Shaping a nanobody against a CGCGG family RiPP protein

The target is a CGCGG family rSAM-modified RiPP protein from Bacillales, and the sequence used here may be a single domain of it. The site is a largely helical surface that mixes hydrophobic side chains with polar and acidic ones. The binder is a nanobody, a single antibody domain with three binding loops called CDR1, CDR2 and CDR3.

Target sequence: MEKNWSVSLEEDNYINNIELLVNDALTAVSQTAKGFYVNIVTPAKLGNPDDYLTDVLQLHFGNKVDAQFIDQCGCGGYVLRVWKSK

Starting nanobody: QLQLQESGPGLVKPSETLSLTCTVSGGSVSSVLYAWSWIRQPPGKGLEWIGHIVSGGGPDYNPSLKNRVTISVDTSKNQFSLKLSSVTAADTAVYYCARRRAGKSGFESRGQGTLVTVSS

Every structure and binding effect described here is predicted by computation, and none is measured in a laboratory. Residues are numbered sequentially along each chain, without an antibody numbering scheme.

In the starting model, the nanobody's Ser31 hydrogen-bonds to target Glu19, and its CDR1 neighbors Val32, Leu33 and Ala35 together cover target Val22, Asn23, Leu26, Leu59 and His60. Val54 in CDR2 rests against target Leu59 and His60, while Ala102 in CDR3 meets target Asp55, Val56 and Leu59. Each design below makes replacements in the parent, meaning the best nanobody so far, and is compared with it.

1. What do Leu33→Lys in CDR1 and Ser55→Gln in CDR2 do together? Prediction: The modelled interface deteriorates. In the parent, Leu33 lies against target Val22 and Ser55 grazes target His60. The variant cannot be placed reliably, so its contacts are unknown. A charged lysine may be a poor partner for valine, but the two replacements cannot be judged separately here.

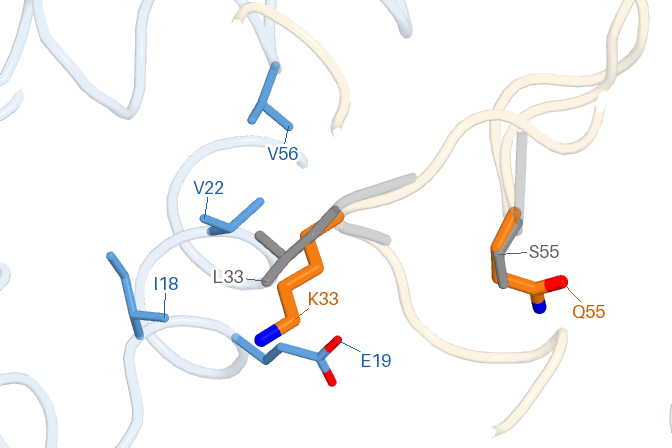
Leu33→Lys and Ser55→Gln overlaid on the parent's pose near target Glu19, Val22 and Val56, with old side chains gray, new ones orange and target residues blue. Each close-up shows one of several predicted models, with close polar atoms joined by dashes; a bond that most other predictions lack is treated as absent in the text.

2. How does Val32→Asn in CDR1 fare? Prediction: This design is expected to bind more weakly. Val32 touches target Val22, Asn23, Leu26 and His60, and its backbone hydrogen-bonds to that histidine. With asparagine, no dependable pose emerges. A polar amide probably suits this partly hydrophobic patch less well than valine does.

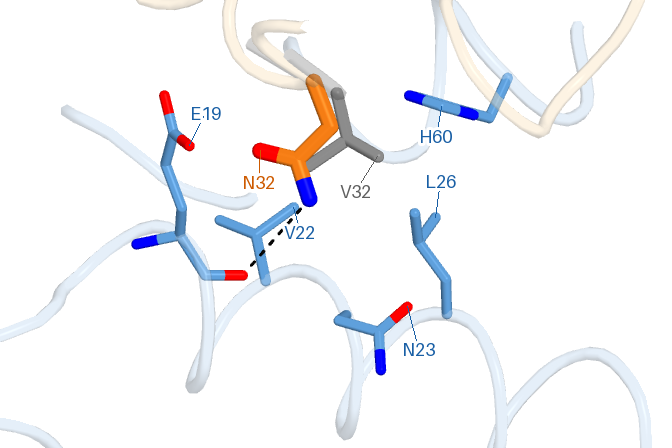
Val32→Asn among target Glu19, Val22, Asn23, Leu26 and His60.

3. What follows from Tyr34→Met in CDR1? Prediction: The replacement is predicted to impair binding. Tyr34 only brushes target Leu59, yet the methionine variant's position on the target is uncertain. So faint a contact does not explain the loss.

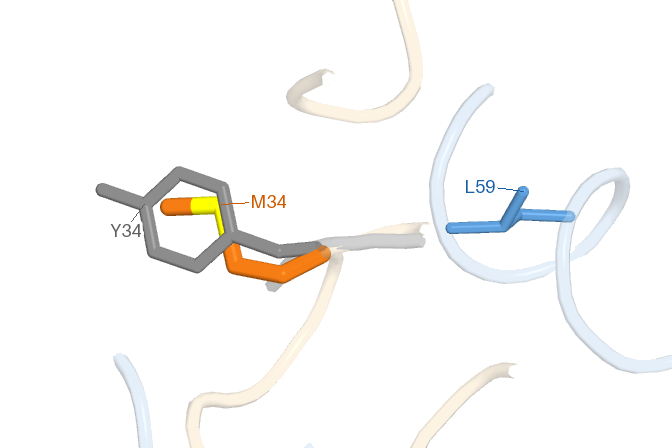
Tyr34→Met overlaid on the parent's pose beside target Leu59.

4. What does Leu33→Phe do in CDR1? Prediction: The modelled interface improves greatly, and this design becomes the parent. Leucine reaches only target Val22, whereas phenylalanine also meets Glu19 and Val56. The broad ring seems to span both helical stretches of the site. That apparently outweighs the loss of three binder contacts: Ser31's hydrogen bond to target Glu19, Val32's packing with Asn23 and Ala35's with Leu59.

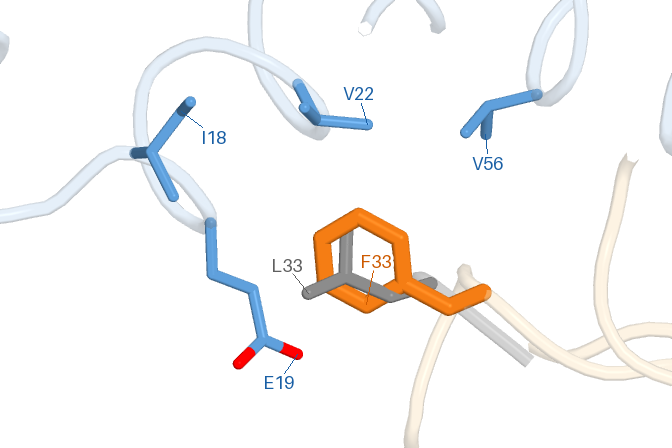
Leu33→Phe with target Ile18, Glu19, Val22 and Val56.

5. What is the effect of Ala102→Val in CDR3? Prediction: The nanobody is predicted to bind much more weakly. Alanine's methyl group nestles against target Asp55, Val56 and Leu59, while the valine variant finds no convincing placement. The likely reason is a space too tight for two more methyl groups.

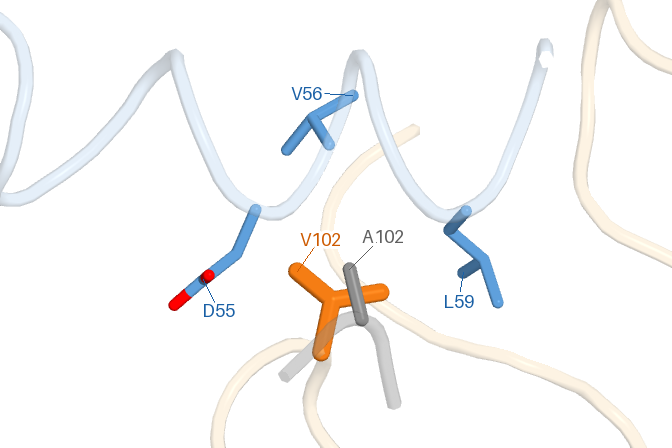
Ala102→Val with target Asp55, Val56 and Leu59.

6. What if Ala35→Val in CDR1 accompanies Ala102→Val in CDR3? Prediction: The modelled interface deteriorates sharply. In the parent, Ala35 just skims target Leu59, which also lines the patch under the binder's Ala102. No trustworthy pose results. Since Val102 causes a large loss alone, this design says little about Val35.

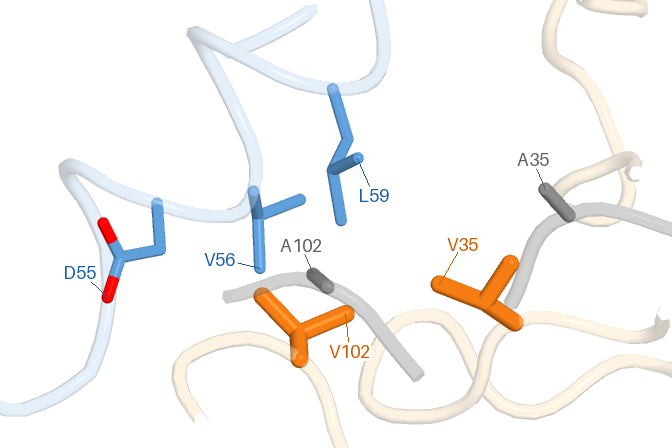
Ala35→Val and Ala102→Val near target Asp55, Val56 and Leu59.

7. How does CDR1 respond to Ser31→His and Val32→Lys? Prediction: The pair is predicted to impair binding. His31, like the serine, hardly reaches target Glu19. Lys32 retains contact with target Val22 and His60, backbone hydrogen bond included, but loses Leu26. The binder's Phe33 also parts from target Glu19. Reduced packing may be the cost, and the lysine gains no salt bridge in exchange.

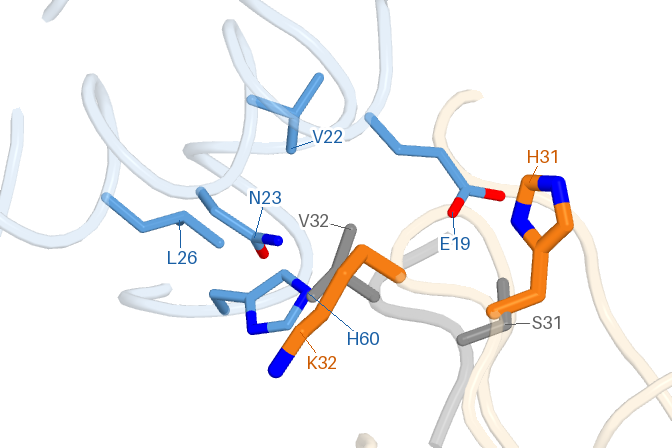
Ser31→His and Val32→Lys with target Glu19, Val22, Leu26 and His60.

8. What comes of Val32→Ile with Phe33→Asn, both in CDR1? Prediction: Much weaker binding is expected. The parent's two residues cover target Glu19, Val22, Leu26, Val56 and His60, whereas the variant has no reliable arrangement. Trading the aromatic ring for a small amide is the likelier cause, although isoleucine may contribute.

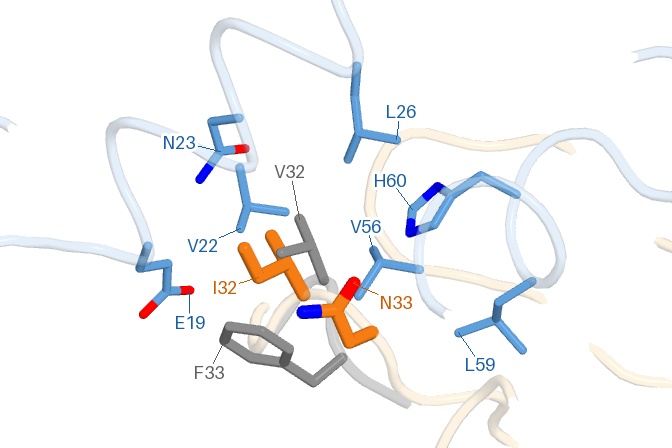
Val32→Ile and Phe33→Asn overlaid on the parent's pose near target Glu19, Val22, Val56 and His60.

9. How do Ala102→Val and Lys104→Gly work out in CDR3? Prediction: They are predicted to impair binding severely. Lys104 has no lasting contact with the target, while Ala102 fits against target Asp55, Val56 and Leu59. The variant's pose is unresolved. Whatever flexibility glycine adds, it does not rescue a design carrying Val102.

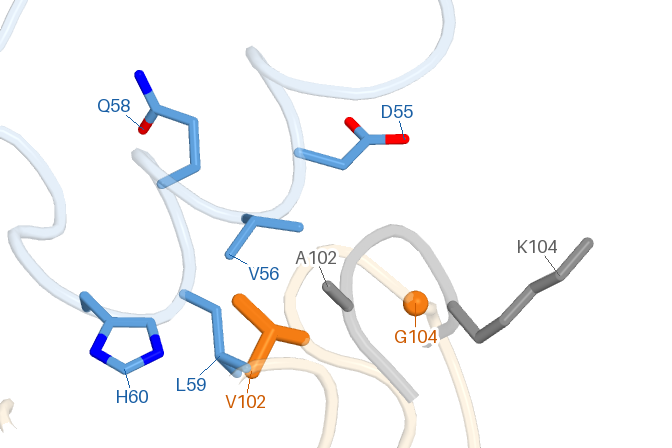
Ala102→Val and Lys104→Gly overlaid on the parent's pose near target Asp55, Val56 and Leu59.

10. What happens with Tyr34→Ala in CDR1 and Ser55→Arg in CDR2? Prediction: The modelled interface deteriorates. Ala34 grazes target Leu59, as tyrosine does, and Arg55 exchanges serine's faint touch on target His60 for a salt bridge with Glu19. The binder's Val32 gains target Glu19 but loses its packing against Leu26 and His60. Binder Ala35 gains target Leu59, while binder Phe33 loses Glu19. The new charge pair apparently cannot make up for the other changes.

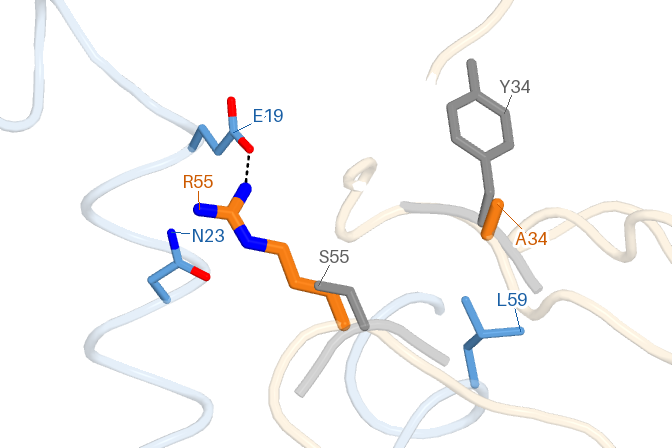
Tyr34→Ala and Ser55→Arg with target Glu19, Asn23 and Leu59.

11. What about Val32→Pro in CDR1 with Glu108→Asp in CDR3? Prediction: This design is predicted to bind more tightly, and both replacements pass into the new parent. Pro32 keeps the contact with target Val22 and the backbone hydrogen bond to His60, while its other packing shifts from Leu26 and His60 to Glu19. Neither residue at binder position 108 engages the target steadily. Proline restricts the backbone and may hold CDR1 in a useful shape, but neither replacement is tested alone.

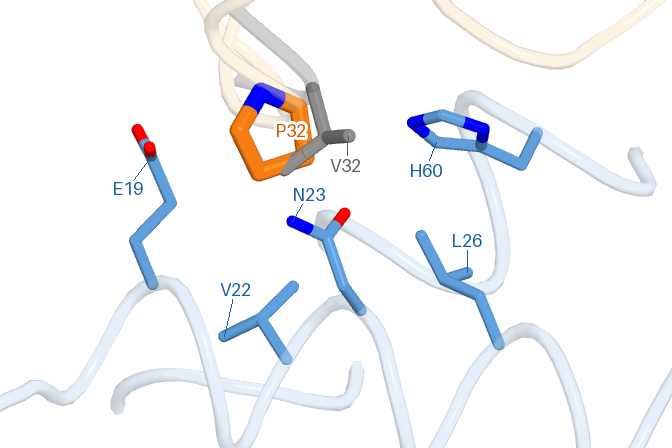
Val32→Pro with target Glu19, Val22, Asn23, Leu26 and His60.

12. How does Tyr34→Ile in CDR1 compare with the parent? Prediction: The modelled interface deteriorates badly. Tyrosine's contact with target Leu59 is still marginal, and the isoleucine variant cannot be positioned with confidence. Tyr34 may support the loop's own shape, a role that target contacts would not reveal.

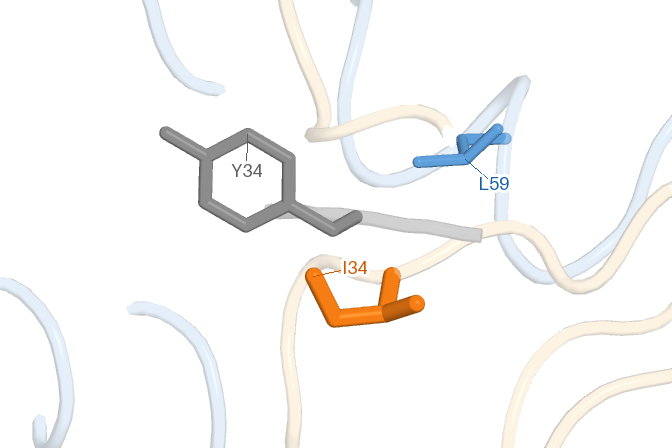
Tyr34→Ile beside target Leu59.

13. What does Gly56→Ile do in CDR2? Prediction: The replacement is predicted to improve binding, and it is carried forward. The glycine makes no consistent target contact, but Ile56 lies against target Leu26 and His60 and forms a backbone hydrogen bond to the histidine. The binder's Gly57 adds another to the same residue, while its Pro32 gains target Asn23 and its Ala35 regains Leu59. Isoleucine plausibly helps by covering hydrophobic Leu26, which Pro32 does not reach.

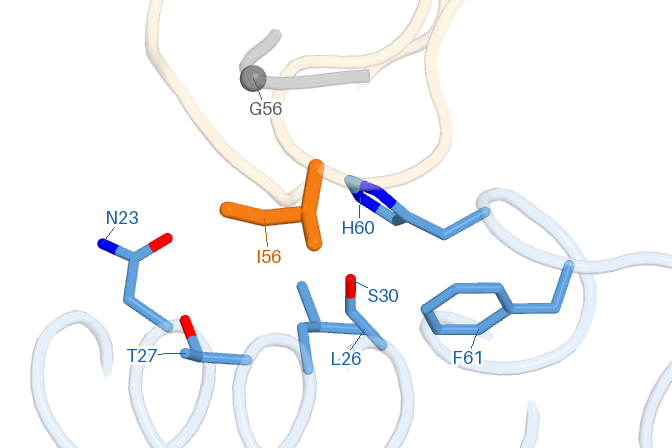
Gly56→Ile with target Asn23, Leu26, Thr27, Ser30, His60 and Phe61.

14. What is the effect of Gly57→Leu, next along CDR2? Prediction: This nanobody is expected to bind far more weakly. Leu57 presses against target His60 and Phe61, but glycine's backbone hydrogen bond to His60 disappears. Glycine allows backbone angles that are difficult for other residues, and the bond may depend on them.

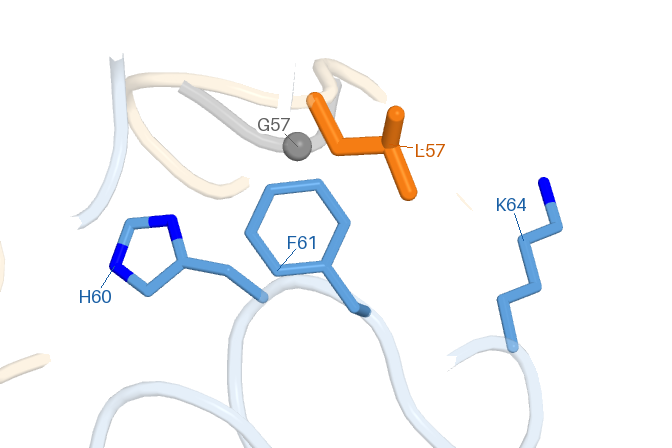
Gly57→Leu with target His60, Phe61 and Lys64.

15. How does Tyr34→Pro in CDR1 fare? Prediction: It is predicted to impair binding greatly. Tyrosine's light touch on target Leu59 offers no explanation, and the variant yields no credible pose to inspect. Proline removes both the aromatic ring and a backbone hydrogen-bond donor, and either loss could unsettle the loop.

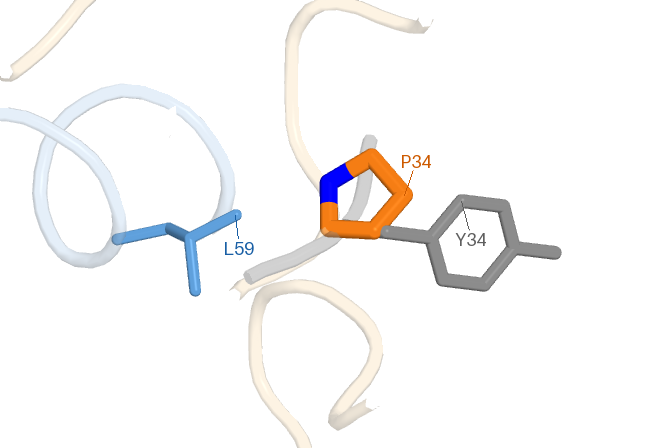
Tyr34→Pro overlaid on the parent's pose beside target Leu59.

16. What does Ser55→Gln in CDR2 do by itself? Prediction: The modelled interface deteriorates. Serine and glutamine both sit at the very edge of target His60, so the longer side chain gains nothing visible. The contacts leave this loss unexplained.

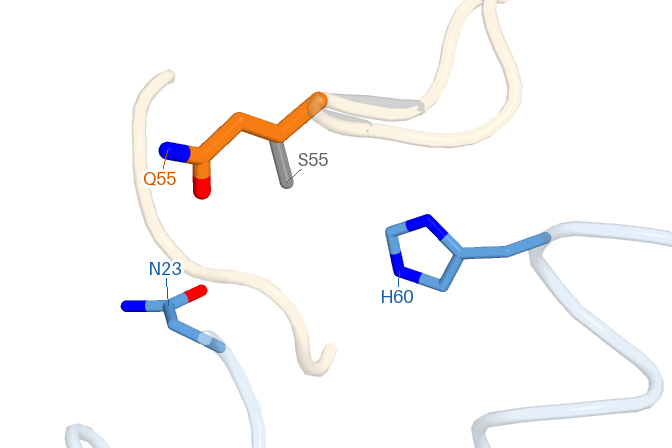
Ser55→Gln near target Asn23 and His60.

17. What results from Phe33→Met in CDR1 with Val54→Phe in CDR2? Prediction: The design is predicted to bind much more weakly. In the parent, Phe33 covers target Glu19, Val22 and Val56, and Val54 covers target Leu59 and His60. The variant's placement is unreliable. Flexible methionine may be a poor substitute for a flat ring, phenylalanine may crowd valine's space, or both.

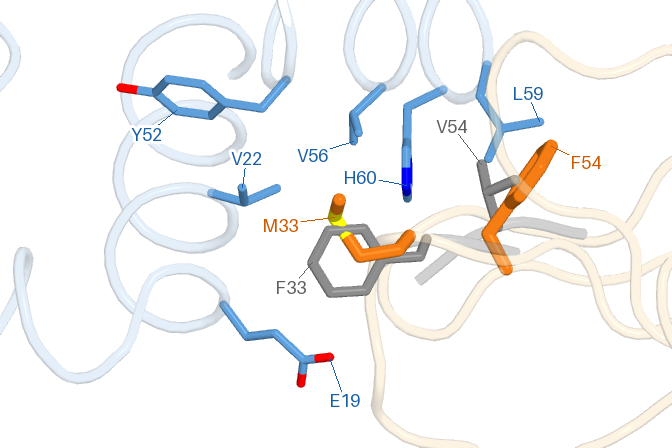
Phe33→Met and Val54→Phe with target Glu19, Val22, Val56, Leu59 and His60.

18. What follows from Ser55→Thr in CDR2? Prediction: The modelled interface is essentially unchanged, and the parent keeps its serine. Both residues only skim target His60. Threonine is also small and carries a hydroxyl group, which may be why it is tolerated.

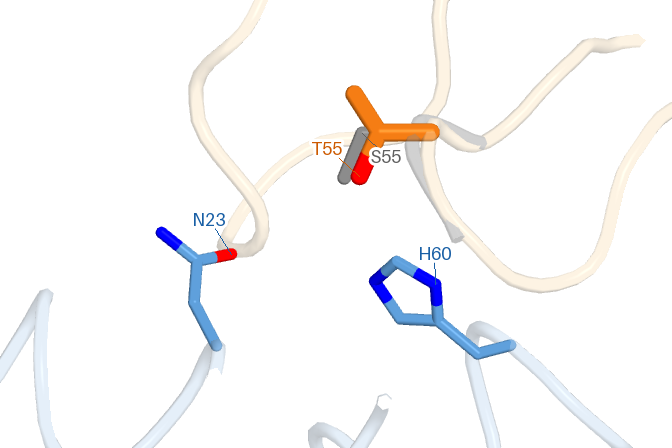
Ser55→Thr near target Asn23 and His60.

19. How does Ser55→Leu in CDR2 compare? Prediction: Weaker binding is expected. Leucine makes the same glancing contact with target His60 as serine, so the contacts give no reason. Taken with glutamine and threonine, the result suggests that this position prefers a small side chain, perhaps one with a hydroxyl.

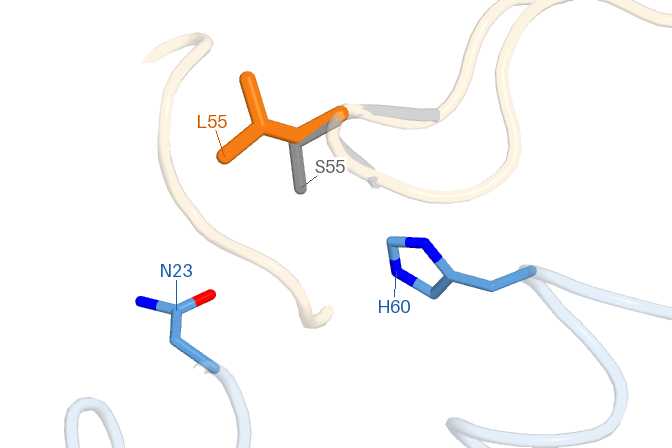
Ser55→Leu near target Asn23 and His60.

The best nanobody overall is design 13, which carries Val32→Pro, Leu33→Phe, Gly56→Ile and Glu108→Asp. Its interface is modelled with confidence, and it is predicted to bind far more tightly than the starting design.

Final nanobody: QLQLQESGPGLVKPSETLSLTCTVSGGSVSSPFYAWSWIRQPPGKGLEWIGHIVSIGGPDYNPSLKNRVTISVDTSKNQFSLKLSSVTAADTAVYYCARRRAGKSGFDSRGQGTLVTVSS

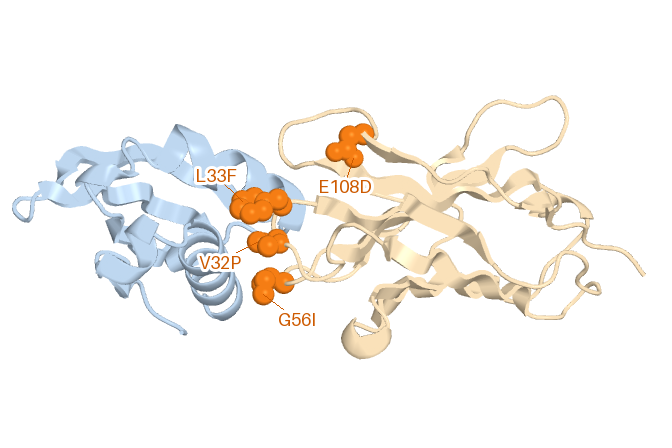
The whole final complex, with the target pale blue, the binder pale orange and side chains that differ from the start as orange spheres.

For this target, the predictions favor a binder that covers Val22, Leu26, Val56 and Leu59 with well-fitted nonpolar side chains and offers backbone hydrogen bonds to His60. On the nanobody, the clearest gains come from an aromatic ring at position 33 and a branched hydrophobic residue at 56. Pro32 fits beside the ring, although its benefit is seen only together with Asp108. Ala35, Val54 and Ala102 surround target Leu59, and the backbones of binder residues 32, 56 and 57 supply the bonds to target His60.

The predictions also favor keeping several binder positions small, with glycine at 57, alanine at 102, and serine or threonine at 55. Tyr34 is worth retaining despite its slight contact, since every design that replaces it fares worse. Polar or charged side chains at 32 and 33 are best avoided, though most of that evidence comes from paired replacements. An added contact is not enough reason to keep a replacement: Arg55 gains a salt bridge and Leu57 gains packing, yet both designs lose existing interactions and are predicted to bind more weakly.